# Substitutions in an antibody Fv against a molybdopterin converting factor subunit

The starting design was an antibody Fv modelled against the small subunit of molybdopterin converting factor from Nevskiaceae. All structures and outcomes here came from computation, and none was measured.

Target sequence: MKITFAFYGGLTRRCQEDPLTLNLPDDAATLGDAIAVLGERFPDAAEALGRAACAVGDQIMSRRNSALEDGMTVALLPPVAGG

Starting Fv: VH: EVQLQQSGPELVKPGASVKMSCKASGYTSDDVSIHWVKQKPGQGLEWIGYIFLSDGVSKYNEKFKGKATLTSDKSSSTAYMELSSLTSEDSAVYYCARLLSFYYWGQGTLVTVSA VL: DIVMTQSPATLSVTPGDRVSLSCRASQSIDDTLHWYRQKSHESPRLLIKYATNLESGIPSRFSGSGSGSDFTLSINSVEPEDVGVYYCQNRGPATTTFGSGTKLEIK

The predicted pose of the binder on its target:
Amino acid sequence: MKITFAFYGGLTRRCQEDPLTLNLPDDAATLGDAIAVLGERFPDAAEALGRAACAVGDQIMSRRNSALEDGMTVALLPPVAGG
Amino acid sequence: EVQLQQSGPELVKPGASVKMSCKASGYTSDDVSIHWVKQKPGQGLEWIGYIFLSDGVSKYNEKFKGKATLTSDKSSSTAYMELSSLTSEDSAVYYCARLLSFYYWGQGTLVTVSA
Amino acid sequence: DIVMTQSPATLSVTPGDRVSLSCRASQSIDDTLHWYRQKSHESPRLLIKYATNLESGIPSRFSGSGSGSDFTLSINSVEPEDVGVYYCQNRGPATTTFGSGTKLEIK
Repeated sequence: MKITFAFYGGLTRRCQEDPLTLNLPDDAATLGDAIAVLGERFPDAAEALGRAACAVGDQIMSRRNSALEDGMTVALLPPVAGG
Repeated sequence: EVQLQQSGPELVKPGASVKMSCKASGYTSDDVSIHWVKQKPGQGLEWIGYIFLSDGVSKYNEKFKGKATLTSDKSSSTAYMELSSLTSEDSAVYYCARLLSFYYWGQGTLVTVSA
Repeated sequence: DIVMTQSPATLSVTPGDRVSLSCRASQSIDDTLHWYRQKSHESPRLLIKYATNLESGIPSRFSGSGSGSDFTLSINSVEPEDVGVYYCQNRGPATTTFGSGTKLEIK
């Protein structure tokens, strides 16, 4: 399956590709799986990726076990500072 | 459908090096890393590191820096691991795997280091 | 580095028993914990990902619970084919570590 990631804020510079499309096996269909692959690909961004908010369309995907579907675009947004 | 086929067992002498392979089949392209795991006889699993077949990006467990070297050949969909300066502590089964939710493991490569 | 501690080291049971295997992380890892079973002379097999998500094809008698630093694999009614060594794994964004394993055997 193909999943496209759009990076926002500081993530754009850390990941060096925007948008980035990953070609994942069909049985690797969770948000957490995709984030782990991104962190392995961009080790300097791994901590920020682990904390990023994730959205598909106008819906926030908060659970790492959330299913992904072929052709999804996932927005990755840095966490709000000062919290 | 994805299969990881590892090279056959190795019997080697202390001080030598050994290079083993892990060939991925069932995909024409993927952006998933290949991980390597050590298991000494009767012991647990120990993570060595990973490499991407696509571009060779890799990371090592600090314990294995200087012992293991990971390389890849994108055209053959094959990852390689070389172990250097072998000692009896390196006698183990070595697995390649696509860890996490990808659950594919190679069958293991037995390395026996014997004088 | 994050250390994954499993207990007990060995668990001897009778078929039909309800069992629980413990895995403790030295630091909080949220839910990036996965469970594997390794049968004798076989490669490990993924059972549960993200602490609680049962993999397709794994019997429903298996379940996982926990978050943060304390995790449990439960088998509601052990069957003879459940014999093997069970490993937990933390796969964080920067590191991957396995626990020491729990050997499950039938007495």

H: and L: mark the antibody's heavy and light chains, and unprefixed residues belong to the target. Numbering is sequential along each chain rather than following an antibody scheme.

The Fv sat across a target helix carrying Asp33 and Glu40. H:Ser33, H:His35 and H:Tyr50 hydrogen-bonded to Glu40, and L:Arg91 formed a salt bridge with it, while H:Ser101, L:Lys49 and L:Tyr50 engaged Asp33. At the edges, CDR-H1 lay along Leu22, Asn23 and Pro25, CDR-H2 met Arg41, and CDR-L2 reached Arg64 and Asn65.

Each design was compared with its parent, the best sequence up to that point.

## 1. H:Asp55Asn

H:Asp55, in CDR-H2, formed a salt bridge with Arg41. The Asn variant was predicted to bind the target about as well as the parent, which was kept. Asn only grazed Arg41, so the charge pair probably contributed little, as is common where water competes for both partners.

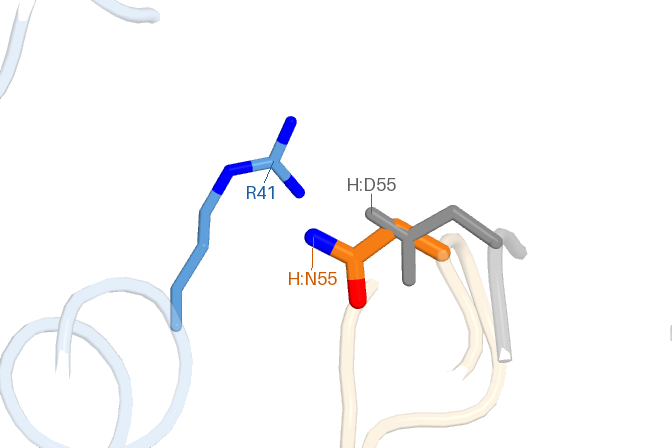
H:Asp55Asn beside Arg41, with the old side chain in gray, the new one in orange and target residues in blue. Each close-up shows one of several predicted models, with close polar atoms joined by dashes; the text goes by what most predictions agree on, which may be fewer bonds.

## 2. H:Ser33Tyr and H:Asp55Gln

H:Ser33, in CDR-H1, hydrogen-bonded to Glu40, and H:Asp55 paired with Arg41. After both substitutions, the model gave a large loss in affinity, and the parent stayed. No reliable pose emerged. Since neutralizing H:Asp55 had been tolerated, a bulky Tyr crowding Glu40 was the likelier cause, though it was not tested alone.

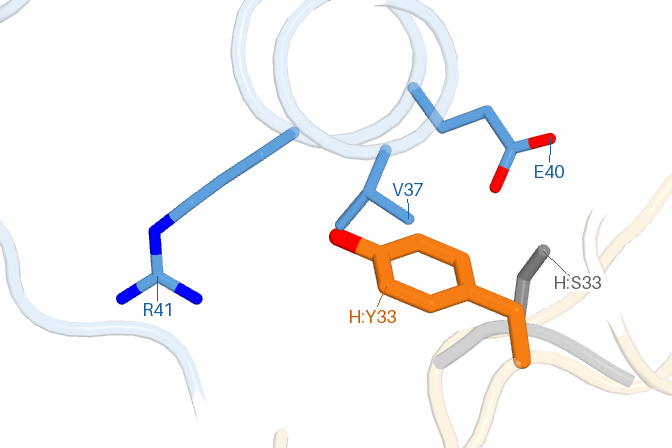
H:Ser33Tyr with Val37, Glu40 and Arg41.

## 3. H:Phe52Arg and L:Pro93Val

H:Phe52, in CDR-H2, lay against Val37, Glu40 and Arg41, while L:Pro93, in CDR-L3, touched Ala46. Given this pair, the model expected improved binding, and the design became the parent.

L:Val93 reached Ile35, Gly39, Ala46 and Leu49, a nonpolar patch that plausibly suited its compact, branched side chain. H:Arg52 packed on Arg41 despite their like charges. Elsewhere, H:Thr28 gained a hydrogen bond to Asp26 and H:Val57 met Pro43, while H:Asp31 lost its contact with Leu22 and a hydrogen bond to Asn23. Better nonpolar packing was an appealing explanation, but neither substitution could be credited separately.

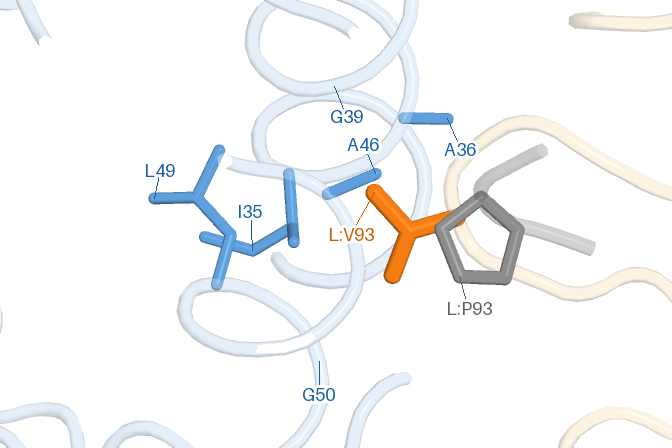
L:Pro93Val among Ile35, Gly39, Ala46 and Leu49.

## 4. H:Ser29Trp and L:Tyr50Leu

H:Ser29, in CDR-H1, hydrogen-bonded to the Asn23 backbone and touched Pro25. L:Tyr50, in CDR-L2, hydrogen-bonded to Thr30 and Asp33 and packed against Gly32, Arg64 and Asn65. This variant was predicted to be a far worse binder than the parent and was dropped.

The model could not place it with confidence. Leu lacks Tyr's hydroxyl and flat ring, and Trp is much larger than Ser, so either change could have disrupted the fit.

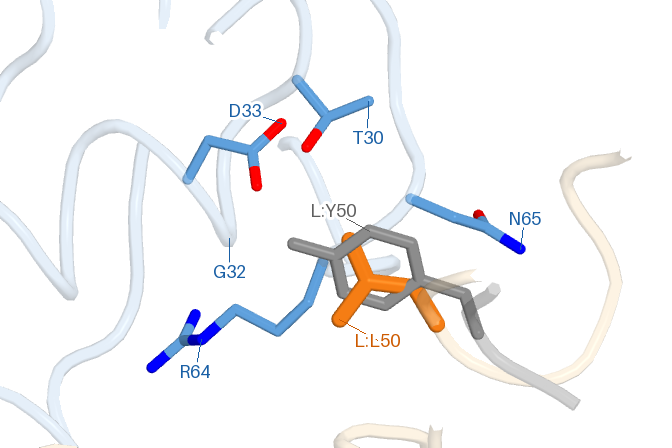
L:Tyr50Leu with Thr30, Gly32, Asp33, Arg64 and Asn65.

## 5. H:Ser33Thr and L:Val93Ile

H:Ser33 hydrogen-bonded to Glu40, and L:Val93 covered the patch around Ile35 and Ala46. With these substitutions, computed affinity fell far below the parent's, and both were discarded. There was no dependable pose to inspect. Each change added only one carbon, suggesting that at least one site had little room to spare.

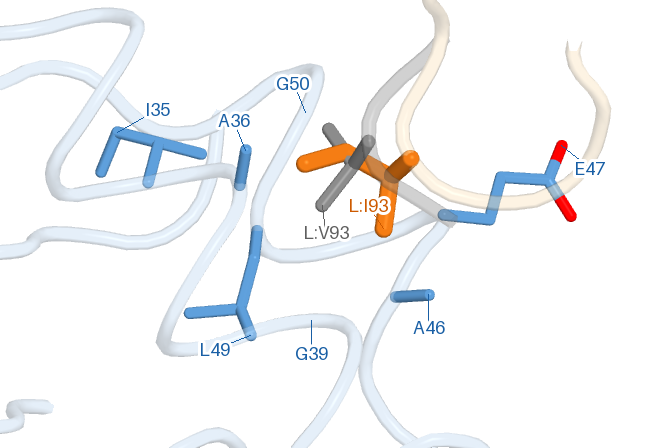
L:Val93Ile near Ile35, Gly39, Ala46 and Leu49.

## 6. H:Val57Tyr

H:Val57, in CDR-H2, rested on Pro43. With Tyr there, the model expected sharply diminished binding, so Val stayed.

Tyr still packed on Pro43, and H:Arg52 gained hydrogen bonds to the Glu40 and Arg41 backbone. However, H:Leu100 lost Val37 and H:Asp31 lost Pro25. The larger ring may have disturbed how the heavy chain sat, though the contacts did not fully explain so large a drop.

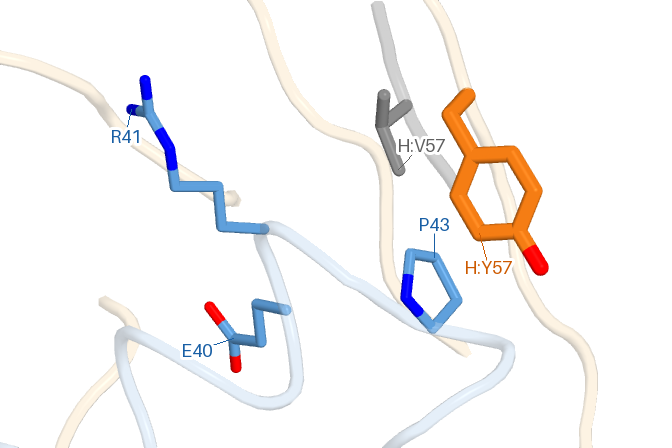
H:Val57Tyr with Glu40, Arg41 and Pro43.

## 7. H:Lys59Ile and H:Tyr104Met

H:Lys59, in CDR-H2, only brushed Pro43, and H:Tyr104, in CDR-H3, packed on Asp27. The variant was modelled as roughly the parent's equal and did not replace it.

Ile packed on Pro43, while Met made no lasting contact. The pose shifted: H:Arg98 gained a salt bridge with Glu40, but CDR-H1 lost contacts with Asn23, Pro25 and Asp26. The gains and losses may have cancelled.

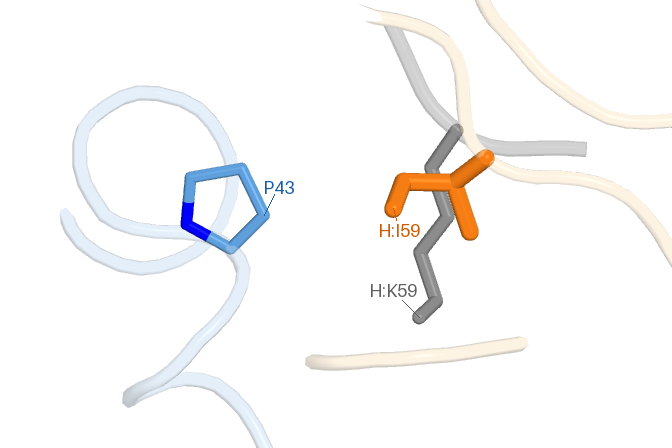
H:Lys59Ile beside Pro43.

## 8. L:Arg91Gly and L:Val93Phe

Both positions lay in CDR-L3, where L:Arg91 formed the salt bridge with Glu40 and L:Val93 touched Ile35, Gly39, Ala46 and Leu49. The pair brought a large predicted loss in affinity, and the parent was kept.

Gly made no steady contact, and Phe packed on Ile35, Ala36 and Gly50, keeping only Ile35 from Val's patch. Removing Glu40's charge partner was probably costly, but the bulky Phe may have shared the blame.

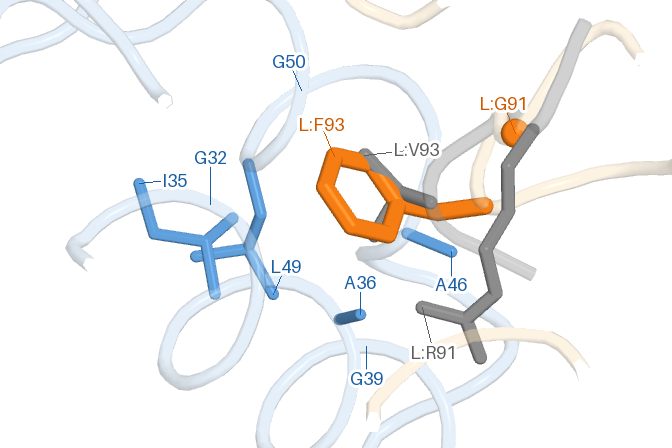
L:Arg91Gly and L:Val93Phe with Ile35, Ala36, Gly39, Ala46 and Gly50.

## 9. H:Lys59Asn

The long side chain of H:Lys59 made only a glancing contact with Pro43. Given Asn in its place, the model expected better binding, and this design became the parent.

Asn packed on Pro43, and L:Ala94 joined it there, although H:Arg98 lost a salt bridge with Asp27, L:Val93 lost Leu49 and H:Asp31 lost Pro25. A shorter, neutral residue may have let both chains close around the proline. Ile had also reached Pro43 without a net gain, but its companion substitution clouded that comparison.

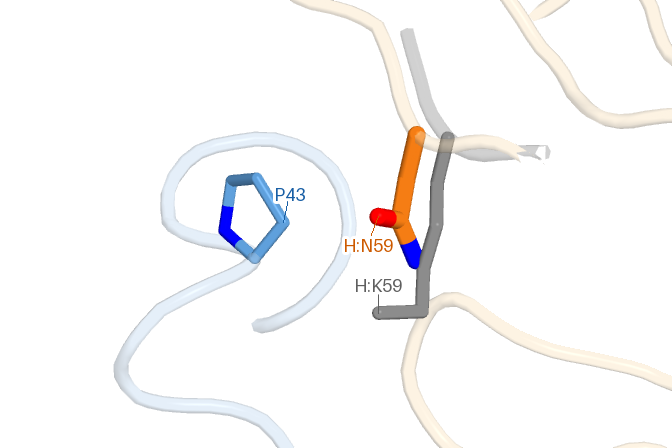
H:Lys59Asn beside Pro43.

## 10. H:Val57Phe and L:Val93Pro

H:Val57 packed on Pro43, and L:Val93 on Ile35, Gly39 and Ala46. The variant came out as a far worse predicted binder than the parent, and neither change was retained.

Phe kept the Pro43 contact, but H:Asn59 lost it, and the restored L:Pro93 traded Gly39 for Gly50. The result echoed design 6, again suggesting that an aromatic ring fitted poorly at H:57, although the reversion could also have contributed.

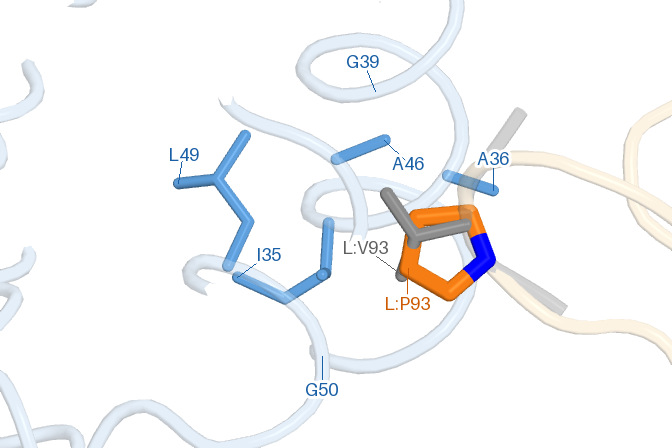
L:Val93Pro with Ile35, Gly39, Ala46 and Gly50.

## 11. H:Leu99Met

H:Leu99, in CDR-H3, lay against Asp27. After the substitution, predicted affinity was about level with the parent's, and Leu was kept. Met packed on Pro25 instead, and H:Arg98 regained its salt bridge with Asp27. This loop apparently accommodated either nonpolar side chain.

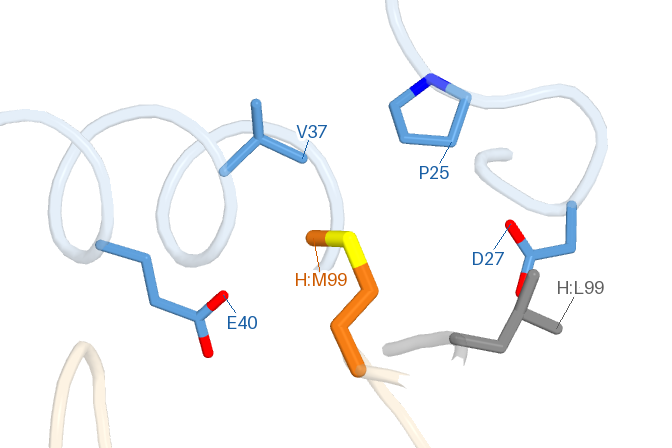
H:Leu99Met near Pro25 and Asp27.

## 12. H:Thr28Val

H:Thr28, in CDR-H1, hydrogen-bonded to Asp26. With Val, the model expected diminished binding, and the parent stood.

Val made no stable contact, and new packing by H:Leu99 on Pro25 and H:Leu100 on Ala36 did not compensate. Val has nearly the shape of Thr but no hydroxyl, so the lost hydrogen bond was the likely cause.

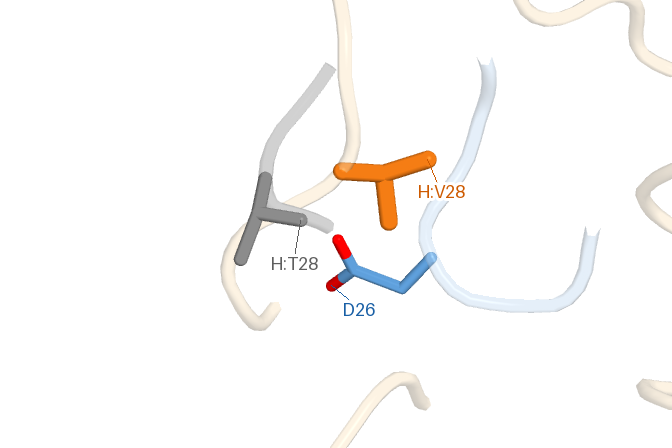
H:Thr28Val beside Asp26.

## 13. H:His35Phe

H:His35, in CDR-H1, was one of the hydrogen-bond partners of Glu40. The Phe variant was predicted to bind far worse than the parent and was set aside. Its pose was too uncertain to interpret. Phe cannot donate a side-chain hydrogen bond, so it probably left a partly buried carboxylate facing a nonpolar ring.

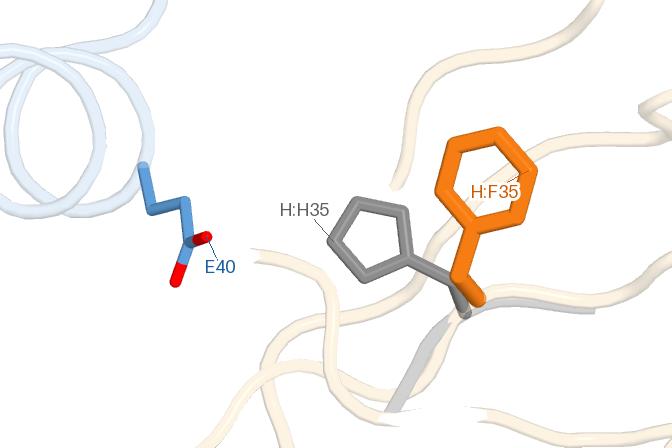
H:His35Phe beside Glu40.

## 14. L:Asp31Asn

L:Asp31, in CDR-L1, hydrogen-bonded to the backbone of Arg64 and Asn65 and packed on Arg64. After the change to Asn, computed affinity dropped below the parent's, so Asp remained.

Asn did not hold the loop, L:Thr32 also lost Arg64, and L:Tyr50 lost its hydrogen bond to Thr30. Heavy-chain gains, including a salt bridge from H:Asp55 to Arg41, were not enough. A carboxylate probably suited the backbone NH groups and nearby positive charge better than an amide did.

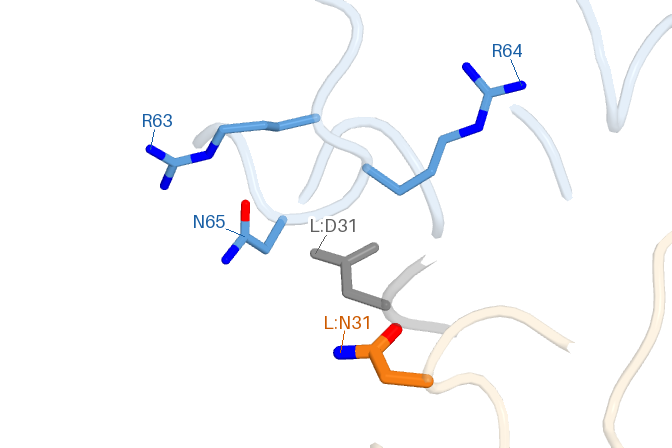
L:Asp31Asn with Arg63, Arg64 and Asn65.

## 15. H:Tyr50Arg

H:Tyr50, in CDR-H2, packed on Glu40 and hydrogen-bonded to its backbone. Given Arg, the model expected greatly diminished binding, and the parent was kept.

Arg touched Glu40 but formed no salt bridge and lost the backbone hydrogen bond. H:Asn59 and L:Ala94 both came away from Pro43. Tyr's rigid ring and hydroxyl probably held this region in a way that a flexible, charged side chain could not.

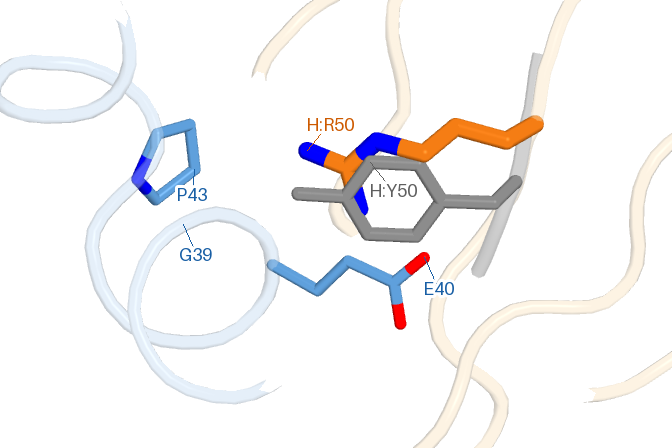
H:Tyr50Arg with Gly39, Glu40 and Pro43.

## The best design

Design 9 was the best overall, carrying H:Phe52Arg, L:Pro93Val and H:Lys59Asn. It was predicted to bind far better than the starting Fv, with moderate confidence in the modelled interface.

Final Fv: VH: EVQLQQSGPELVKPGASVKMSCKASGYTSDDVSIHWVKQKPGQGLEWIGYIRLSDGVSNYNEKFKGKATLTSDKSSSTAYMELSSLTSEDSAVYYCARLLSFYYWGQGTLVTVSA VL: DIVMTQSPATLSVTPGDRVSLSCRASQSIDDTLHWYRQKSHESPRLLIKYATNLESGIPSRFSGSGSGSDFTLSINSVEPEDVGVYYCQNRGVATTTFGSGTKLEIK

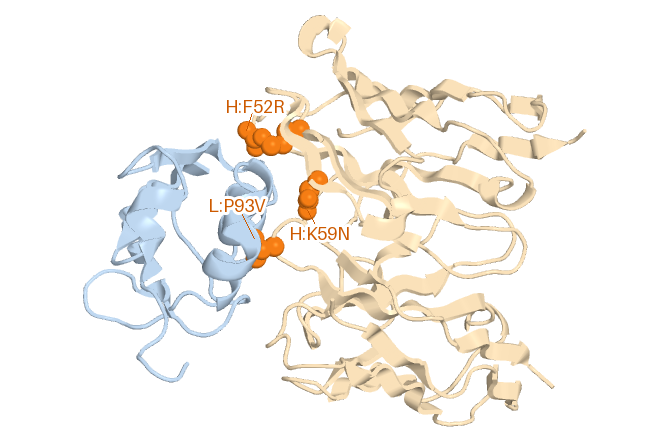
The final complex, with the target in pale blue, the Fv in pale orange and side chains that differ from the start as orange spheres.

## What this target wants from a binder

The predictions favored surrounding Glu40 with well-fitted polar partners: a small hydroxyl at H:Ser33, a donor at H:His35, a ring and hydroxyl at H:Tyr50, and a positive charge at L:Arg91. The evidence was clearest for H:His35 and H:Tyr50, which were changed alone.

Nearby, they favored compact side chains, with H:Val57 and H:Asn59 against Pro43 and L:Val93 on Ile35, Gly39 and Ala46. The support for L:Val93 was shared with H:Arg52. At the edges, they favored the H:Thr28 hydroxyl for Asp26 and the L:Asp31 carboxylate for the Arg64 loop, and probably L:Tyr50 across Thr30 and Asp33. H:55 and H:99 tolerated conservative changes.

By these predictions, the things to avoid were aromatic bulk at H:57, probably larger residues at H:33 and L:93, and giving up a well-placed hydrogen bond for a nonpolar group or a seemingly complementary charge.